# Designing an antibody against a bacterial ABM domain-containing protein

The target is a bacterial ABM domain-containing protein: MNTSSNVLVSIAVLKAKAGKEQALKQELLALVEPTRAEPGNLDYVLFKLRDEQGTFYMREAFRDQAALDAHFSMPYFQRFAATVDDLLEEPLQLIFLEQVSA

The starting antibody Fv, with its heavy and light chains each numbered sequentially: VH: EVQLVQSGAEVKKPGSSVKVSCKASGGTFNNYVTSWVRQAPGQGLEWMGGIFSGTGSANYAQKFQGRVTITADESTSTAYMELSSLRSEDTAVYYCARGHLFTQRGGPSWGQGTLVTVSS VL: NFMLTQPHSVSESPGKTVTISCTRSSGNIGDLKVYWYQQRPGSAPTTVIYRNDKRPSGVPDRFSGSIDSSSNSASLTISGLKTEDEADYYCQSFDIGSFSWVFGGGTKLTVL

This is the structural model for those sequences.
Amino acid sequence: MNTSSNVLVSIAVLKAKAGKEQALKQELLALVEPTRAEPGNLDYVLFKLRDEQGTFYMREAFRDQAALDAHFSMPYFQRFAATVDDLLEEPLQLIFLEQVSA
Amino acid sequence: EVQLVQSGAEVKKPGSSVKVSCKASGGTFNNYVTSWVRQAPGQGLEWMGGIFSGTGSANYAQKFQGRVTITADESTSTAYMELSSLRSEDTAVYYCARGHLFTQRGGPSWGQGTLVTVSS
Amino acid sequence: NFMLTQPHSVSESPGKTVTISCTRSSGNIGDLKVYWYQQRPGSAPTTVIYRNDKRPSGVPDRFSGSIDSSSNSASLTISGLKTEDEADYYCQSFDIGSFSWVFGGGTKLTVL
């Protein structure tokens, strides 16, 4: 075993509605520093698709399921989750990944 | 959009187990939660637990912890709820419901319900 | 964890307006997205309001939902009551961190 089998690695994909791109960007940026301060967060980086307005990717890693559950329970995350769908063209996609390289 | 079809009614003896299935069609959301909700005769809706498709993590209401197991088979788009050590109080209609973890446009989809009767 | 409290029953005459409350026991109702379900006898629940104040396709506009931060509650309002509206109504919210659903106790609406 070359990594912790409990680590949850994911990419969140968020596509803004037309005219909501800056609002979505601001909501996502607001998650970055509080999330990185969580003891169980290992990685949290926001990207924007280079050639397209309003498509964002959050690269994420959490120590284990308990760490991810703690993240979802944070007040700042719950506020984000309660409002984000109003900004999205389509439902948020969270893609869980298995690390295959060392 | 998502249509949920549950397995048929069951009659069980006290002390046995029941496993109810919930097959989804139509939707393709990868980030869904399938929840199980029961309703005893004349009573309200009671959440039993749910499973998140992204990690396979299941959570259970404290009342059912230790007696309920919720699983999913992604290849068949089917979720299962197994309730063990059945008692007469477990007589209820059991519903599955499915929604996206963060965004439930139009609300969750509900299965038609499965009557489980526990009698000696 | 929090509880959602509903009145046990309400009644009103056809053509009138009824409001069913859903009060959060702890924490702020504004931090939730509230769902409302209608359930007729022998049937599965159906959604009449999602995410506080939105109607699914096919739900009449006489059904509306609202949030009141001062009373820490959500409300389902049904105007122009019809006898077909006689049903049980449940509010519900979702705790995303635990994947838990929290239901109100339900309200029996009688249309007299």

All structures and binding changes here are computed predictions, not measurements.

## Design 1

What does changing heavy glycine 54 to glutamine and heavy arginine 105 to glutamine do to binding? Heavy Gly54 grazes target Phe96. Heavy Arg105 forms a salt bridge with target Asp85, rests against Glu90 and hydrogen-bonds to the backbone of Asp85, Leu88 and Glu89.

It impairs predicted binding, so the starting antibody remains the working design. No reliable binding pose emerges. Neutral glutamine cannot form the salt bridge, though either replacement could be responsible.

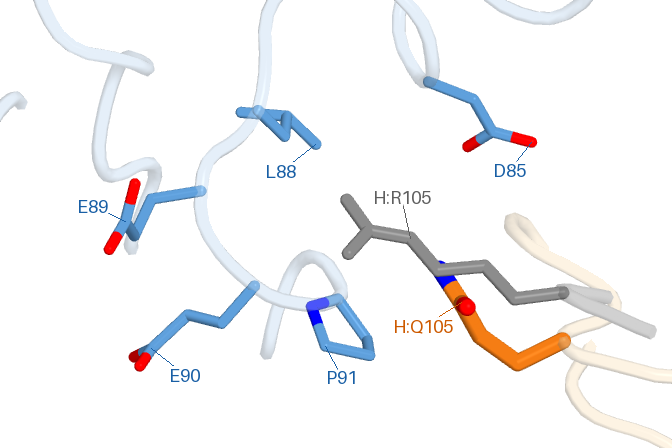
Heavy arginine 105 to glutamine is shown by target Asp85, Leu88 and Glu89, with the old side chain gray, the new one orange and target residues blue. Throughout, dashed lines are the polar contacts of just the one model drawn; the description keeps to bonds found in a majority of the models.

## Design 2

Would binding suffer on changing heavy phenylalanine 102 to tryptophan and heavy arginine 105 to histidine? Both lie in CDR-H3, the third heavy-chain binding loop. Heavy Phe102 nestles against target Phe72, Phe77 and Leu92, while heavy Arg105 pairs with target Asp85.

Yes, binding is predicted to suffer, and the working design stands. The new contacts are uncertain. Tryptophan may crowd the hydrophobic patch, and histidine lacks arginine's reach and dependable charge.

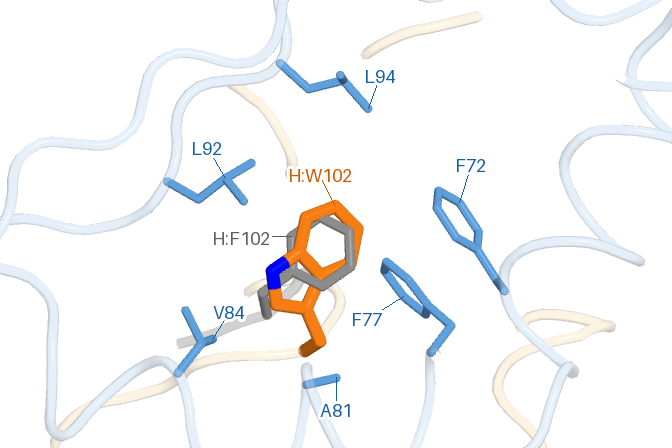
Heavy phenylalanine 102 to tryptophan is shown with target Phe72, Phe77 and Leu92.

## Design 3

Should you prioritize a design changing heavy leucine 101 to methionine, heavy arginine 105 to histidine and light phenylalanine 99 to asparagine? Heavy Leu101 and light Phe99 both lean on target Phe72, and heavy Arg105 holds target Asp85 and the nearby loop.

No, predicted binding falls, and nothing is kept. The antibody cannot be placed reliably. Losing the arginine or the aromatic contact could explain this, and methionine's own effect is hidden.

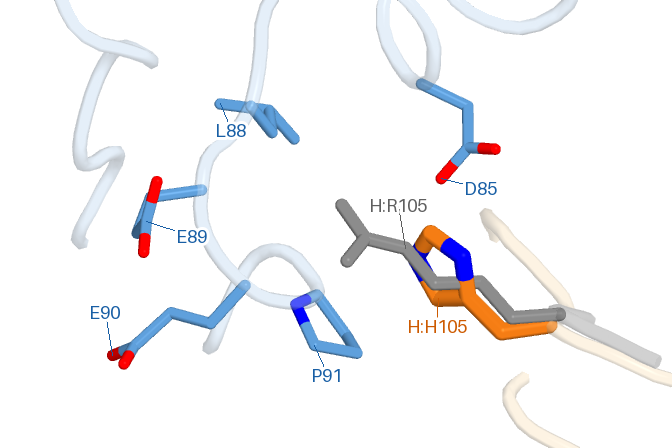
Heavy arginine 105 to histidine is shown with target Asp85, Leu88 and Glu90.

## Design 4

Does changing light aspartate 31 to leucine and light phenylalanine 99 to aspartate give a gain-of-binding design? Light Asp31 skims target Gln78, Arg79 and Ala82, while light Phe99 meets target Phe72.

No, it loses binding in the prediction and is set aside. Its pose is unresolved, but a charged group is plausibly a poor partner for the ring of target Phe72.

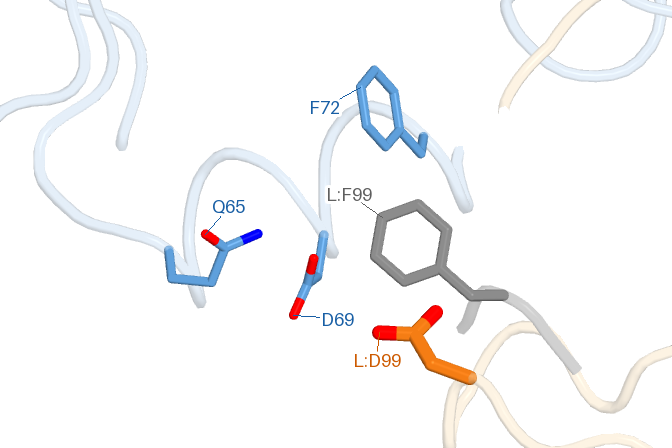
Light phenylalanine 99 to aspartate is shown with target Gln65, Asp69 and Phe72.

## Design 5

Would changing heavy asparagine 31 to glycine, heavy threonine 55 to phenylalanine and heavy arginine 105 to threonine compromise the antibody's hold? Heavy Asn31 hydrogen-bonds to the backbone of target Leu94. Heavy Thr55 hydrogen-bonds to target Gln65 and touches Leu8 and Phe96, while heavy Arg105 pairs with target Asp85.

Yes, the modelled hold is far weaker, and the design is dropped. No dependable pose appears. Each replacement removes a hydrogen-bonding group in use at the interface, so the losses may add up.

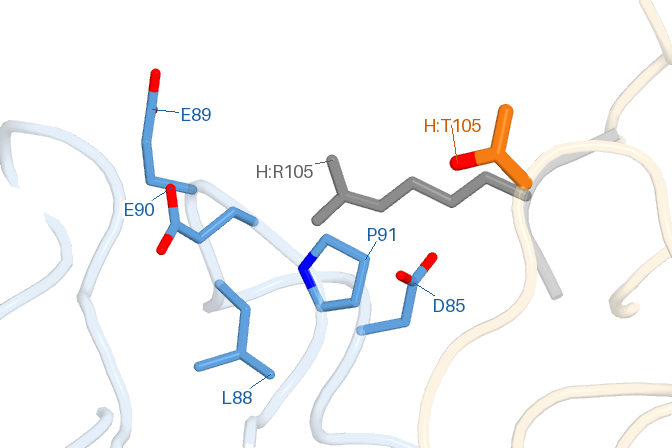
Heavy arginine 105 to threonine is shown with target Asp85, Leu88 and Glu89.

## Design 6

Does the antibody become less sticky on changing heavy phenylalanine 52 to tyrosine, heavy glycine 54 to aspartate and heavy phenylalanine 102 to glycine? Heavy Phe52 rests on target Phe96, which heavy Gly54 only brushes. Heavy Phe102 covers target Phe72, Phe77 and Leu92.

Yes, it is predicted to be much less sticky, so the working design stays. Its placement is uncertain. Stripping the ring from heavy position 102 probably leaves the hydrophobic patch uncovered, and added polarity near target Phe96 may also hurt.

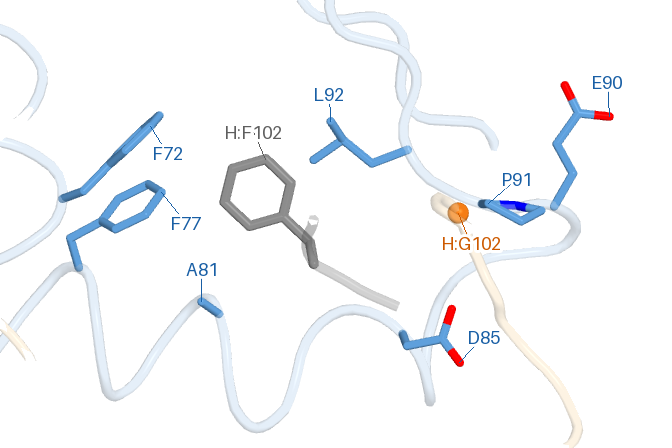
Heavy phenylalanine 102 to glycine is laid onto the earlier design's pose, beside target Phe72, Phe77 and Leu92.

## Design 7

What happens to binding on changing heavy asparagine 31 to aspartate and light glycine 97 to aspartate? Heavy Asn31 lies against target Gln93 and bonds to the Leu94 backbone. Light Gly97 has glancing contact with target Asp69, Phe72 and Ser73.

Predicted binding is severely impaired, and neither replacement is kept. There is no trustworthy pose to inspect. Aspartate lacks asparagine's hydrogen-bond donor, and a negative charge near target Asp69 may be repelled.

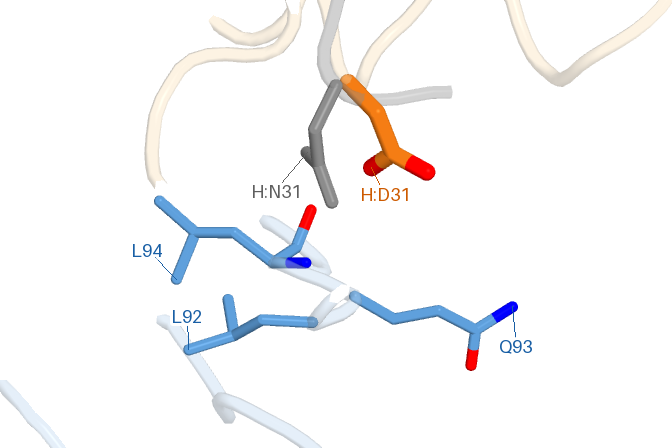
Heavy asparagine 31 to aspartate is shown with target Leu92, Gln93 and Leu94.

## Design 8

If you change heavy serine 57 to histidine and light leucine 32 to asparagine, does binding suffer? Heavy Ser57 touches target Gln65, while light Leu32 has no consistent partner on the target.

No, predicted binding improves, and this becomes the working design. Heavy His57 still meets target Gln65. Light Asn32 brushes target Gln78, which gains a hydrogen bond from light Asp95. A better polar fit there may help, though neither replacement can be credited alone.

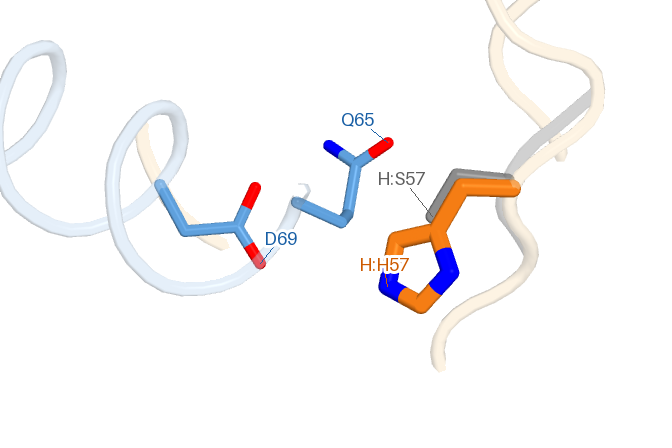
Heavy serine 57 to histidine is shown with target Gln65 and Asp69.

## Design 9

Does a design changing heavy leucine 101 to methionine, heavy threonine 103 to glutamine and heavy glutamine 104 to valine deserve priority? Heavy Leu101 touches target Phe72, heavy Thr103 touches target Asp85, and heavy Gln104 makes no lasting contact.

Yes, predicted binding rises, and all three replacements are carried forward. Heavy Met101 spans target Phe72 and Leu94, heavy Gln103 disengages, and heavy Val104 meets target Asp85 and Pro91. Heavy Phe102 trades target Phe72 and Leu94 for Ala81 and Val84, while heavy Arg105 loses its bond to the backbone of target Asp85. The loop seems to spread its nonpolar side chains more effectively.

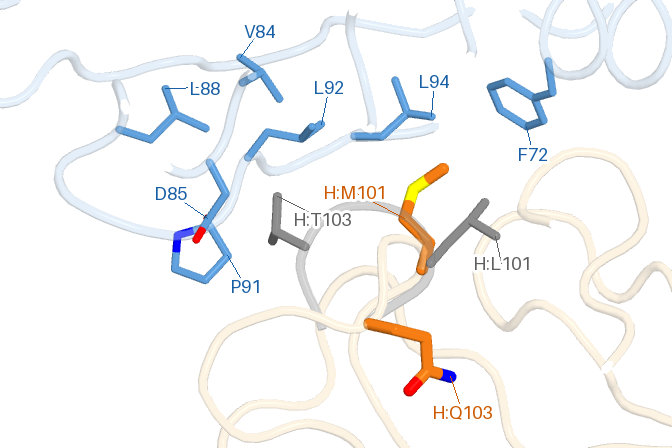
Heavy leucine 101 to methionine and heavy threonine 103 to glutamine are shown with target Phe72, Asp85 and Leu94.

## Design 10

Should changing heavy phenylalanine 102 to leucine and light aspartate 95 to glutamate count as a gain in binding? Heavy Phe102 now sits among target Phe77, Ala81, Val84 and Leu92, and light Asp95 only just reaches target Gln78.

No, the computed loss is large, and the working design stands. No clear pose results. Although both replacements are conservative, leucine may fill the patch less well than a flat aromatic ring.

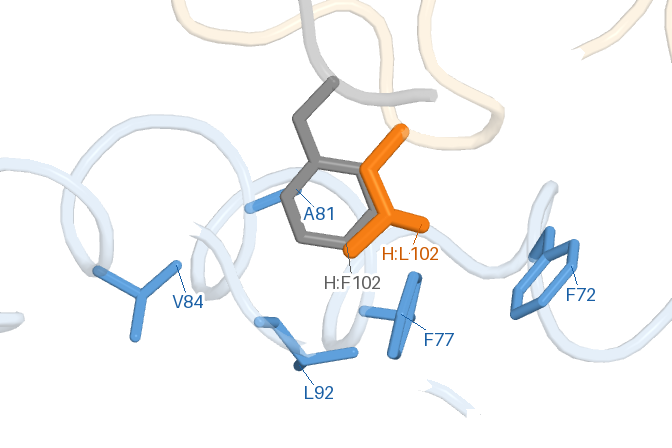
Heavy phenylalanine 102 to leucine is shown with target Phe77, Ala81, Val84 and Leu92.

## Design 11

Is changing light lysine 33 to serine and light isoleucine 96 to valine likely to loosen the hold? Light Lys33 rests on target Ala82, and light Ile96 on target Ala81.

That is unlikely: the modelled hold tightens, and both replacements join the working design. Light Ser33 only grazes target Ala82. Light Val96 fits against target Gln78 and Ala81, and its backbone hydrogen-bonds to Gln78. Heavy Phe29 regains target Pro91 and light Arg51 regains a salt bridge with target Asp86, though heavy Asn31 leaves target Gln93. The smaller side chains may together let the light chain settle against the helix.

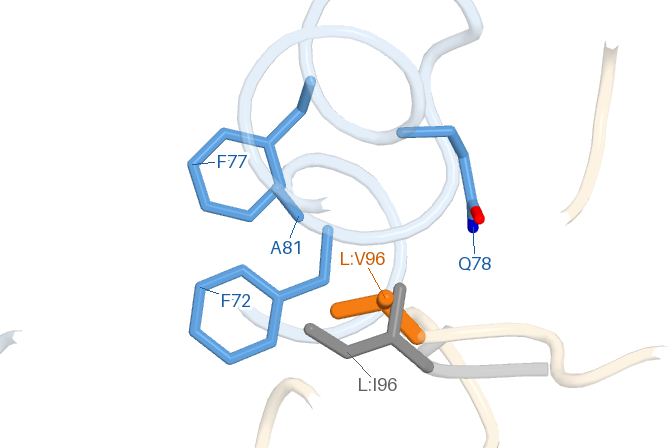
Light isoleucine 96 to valine is shown with target Gln78 and Ala81.

## Design 12

Is the antibody less sticky after reverting heavy methionine 101 to leucine and light valine 96 to isoleucine? Heavy Met101 touches target Phe72 and Leu94, while light Val96 engages target Gln78 and Ala81.

Yes, it is expected to be less sticky, so neither reversal is kept. Heavy Leu101 reaches only target Phe72. Light Ile96 meets target Phe72 and Gln78 without the backbone bond, and heavy Phe102 loses target Val84. These losses apparently outweigh a new hydrogen bond from light Asn32 to target Gln78.

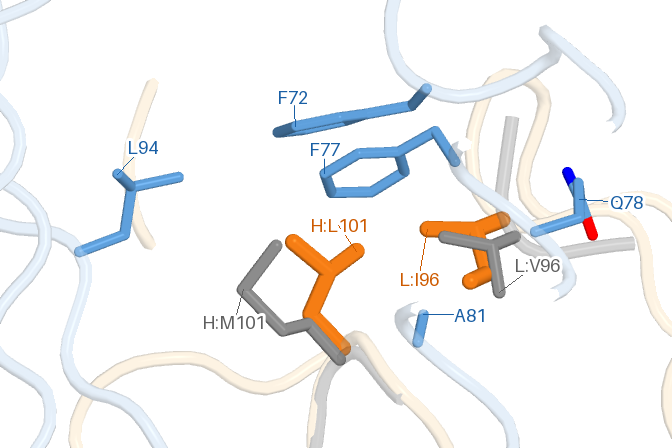
Light valine 96 to isoleucine and heavy methionine 101 to leucine are shown with target Phe72, Gln78 and Leu94.

## Design 13

How does binding respond to changing heavy glycine 54 to methionine, heavy histidine 57 to serine and heavy arginine 105 to tyrosine? Heavy Gly54 skims target Phe96. Heavy His57 touches target Gln65 and now hydrogen-bonds to Asp69, while heavy Arg105 holds target Asp85 and the Leu88 backbone.

Predicted binding drops sharply, and the design is discarded. Its contacts cannot be assigned, but losing the partners of two target aspartates is a plausible cause.

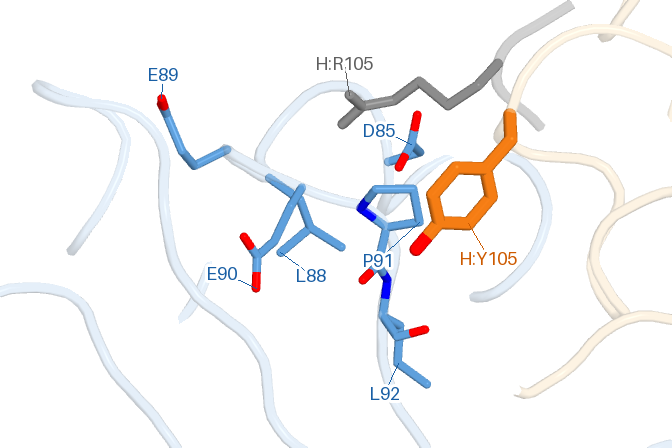
Heavy arginine 105 to tyrosine is laid onto the earlier design's pose, beside target Asp85, Leu88 and Glu90.

## Design 14

Would binding suffer from changing heavy phenylalanine 102 to glutamine, heavy arginine 105 to tyrosine and light glycine 97 to histidine? Heavy Phe102 fills the patch around target Phe77, and heavy Arg105 pairs with target Asp85. Light Gly97 brushes target Asp69, Phe72, Ser73 and Gln78.

Yes, modelled binding suffers greatly, and nothing is carried forward. No convincing pose forms, perhaps because a hydrophobic anchor and a salt bridge disappear together.

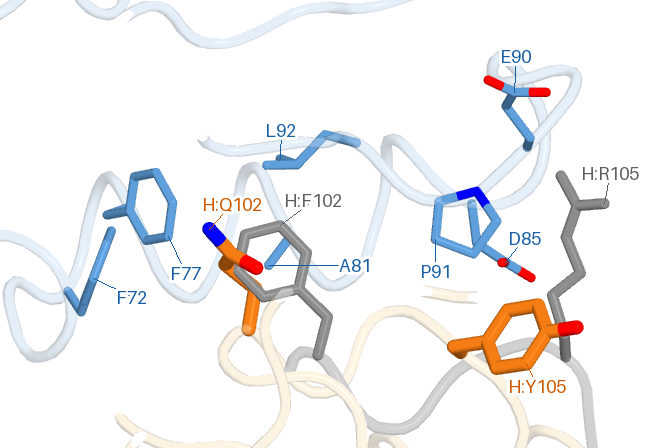
Heavy phenylalanine 102 to glutamine and heavy arginine 105 to tyrosine are shown with target Phe77, Asp85 and Leu92.

## Design 15

When choosing antibodies to make, should you favor changing light valine 96 to histidine and light glycine 97 to histidine? Light Val96 sits against target Gln78 and Ala81, and light Gly97 skirts the surface around target Ser73.

No, predicted binding falls steeply, so the working design stays. The antibody shifts, with light His96 on target Pro75 and light His97 finding no stable partner. Heavy Phe102 trades target Val84 for Phe72, heavy Phe29 leaves target Pro91, and light Arg51 loses its salt bridge to target Asp86. Two adjacent rings may not fit the earlier arrangement.

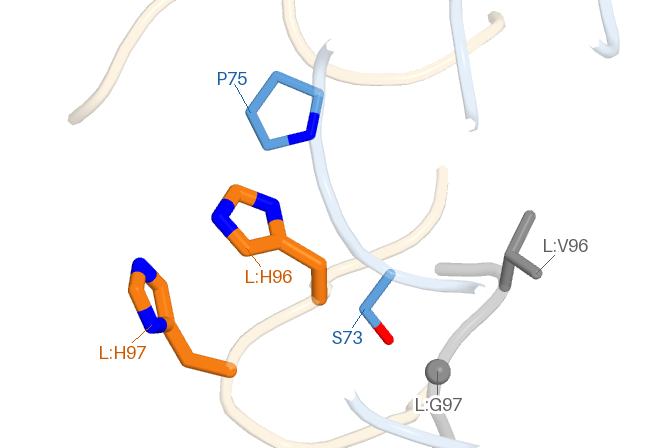
Light valine 96 to histidine and light glycine 97 to histidine are shown by target Ser73 and Pro75, with the old antibody laid onto the new pose.

## Design 16

Is binding gained by changing heavy methionine 101 to leucine, light arginine 51 to histidine and light valine 96 to phenylalanine? Heavy Met101 spans target Phe72 and Leu94. Light Arg51 bonds to target Asp86 and the Ala82 backbone, and light Val96 meets target Gln78 and Ala81.

No, predicted binding is about the same, and the working design is retained. Heavy Leu101 loses target Leu94, light His51 keeps target Ala82 without the salt bridge, and light Phe96 keeps valine's neighbors without its backbone bond. Among other shifts, new hydrogen bonds link light Asn32 to target Gln78 and light Asp95 to target Ser73, possibly offsetting the losses.

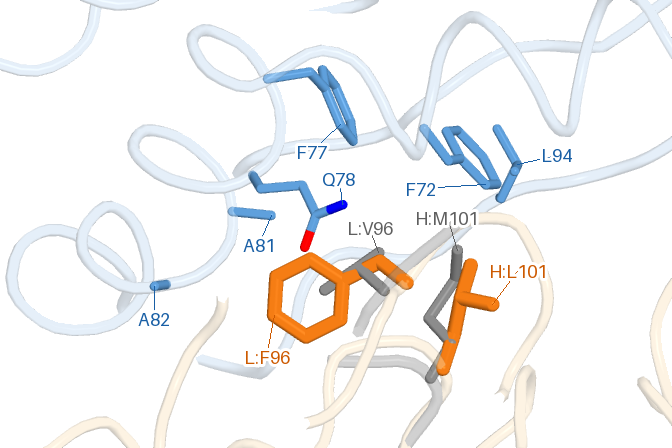
Light valine 96 to phenylalanine and heavy methionine 101 to leucine are shown with target Phe72, Gln78, Ala81 and Leu94.

## Design 17

Would changing heavy asparagine 31 to tryptophan and heavy arginine 105 to lysine compromise the hold? Heavy Asn31 bonds to the backbone of target Leu94, and heavy Arg105 engages target Asp85, Leu88, Glu90 and Pro91.

Yes, the predicted hold weakens greatly, and the design is dropped. Its pose is undetermined. Tryptophan may be too bulky beside the target strand, while lysine keeps the charge but lacks arginine's broad hydrogen-bonding group.

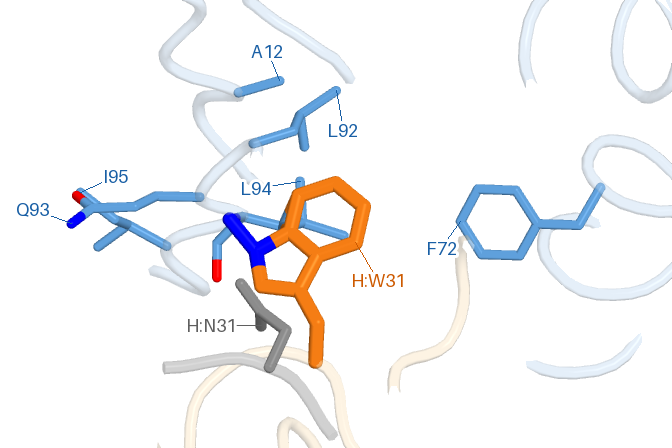
Heavy asparagine 31 to tryptophan is shown with target Leu92, Gln93 and Leu94.

## What the predictions favor

Design 11 is the best overall, with a confidently modelled interface and far better predicted binding than the start. It combines the replacements from designs 8, 9 and 11.

Its sequence is: VH: EVQLVQSGAEVKKPGSSVKVSCKASGGTFNNYVTSWVRQAPGQGLEWMGGIFSGTGHANYAQKFQGRVTITADESTSTAYMELSSLRSEDTAVYYCARGHMFQVRGGPSWGQGTLVTVSS VL: NFMLTQPHSVSESPGKTVTISCTRSSGNIGDNSVYWYQQRPGSAPTTVIYRNDKRPSGVPDRFSGSIDSSSNSASLTISGLKTEDEADYYCQSFDVGSFSWVFGGGTKLTVL

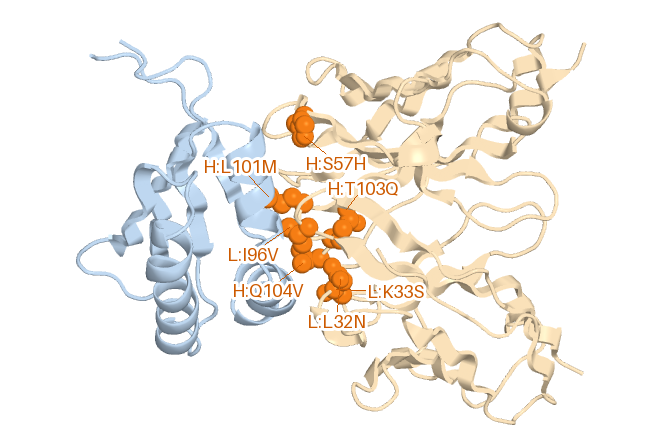
The whole final complex is shown with the target pale blue, the antibody pale orange and side chains that differ from the start as orange spheres.

The predictions favor a hydrophobic center, with phenylalanine at heavy 102 against target Phe77, Ala81, Val84 and Leu92, flanked by methionine at heavy 101 and valine at heavy 104. Heavy Phe52 and Thr55 cover target Phe96.

Around this center, they favor well-placed polar groups: arginine at heavy 105 for target Asp85 and the Leu88 backbone, heavy Asn31 and His100 for the backbone of target Leu94 and Leu92, and heavy His57 for target Asp69. Along the target helix, light Val96 suits Gln78 and Ala81, and light Arg51 pairs with Asp86, although phenylalanine and histidine at these two positions are tolerated in one combination.

The predictions discourage replacing heavy Arg105, Phe102 or Asn31, adding side chains at heavy Gly54 or light Gly97, and making light Phe99 polar. Every such design fares worse, but each carries more than one replacement, so the cost at any single position remains an inference.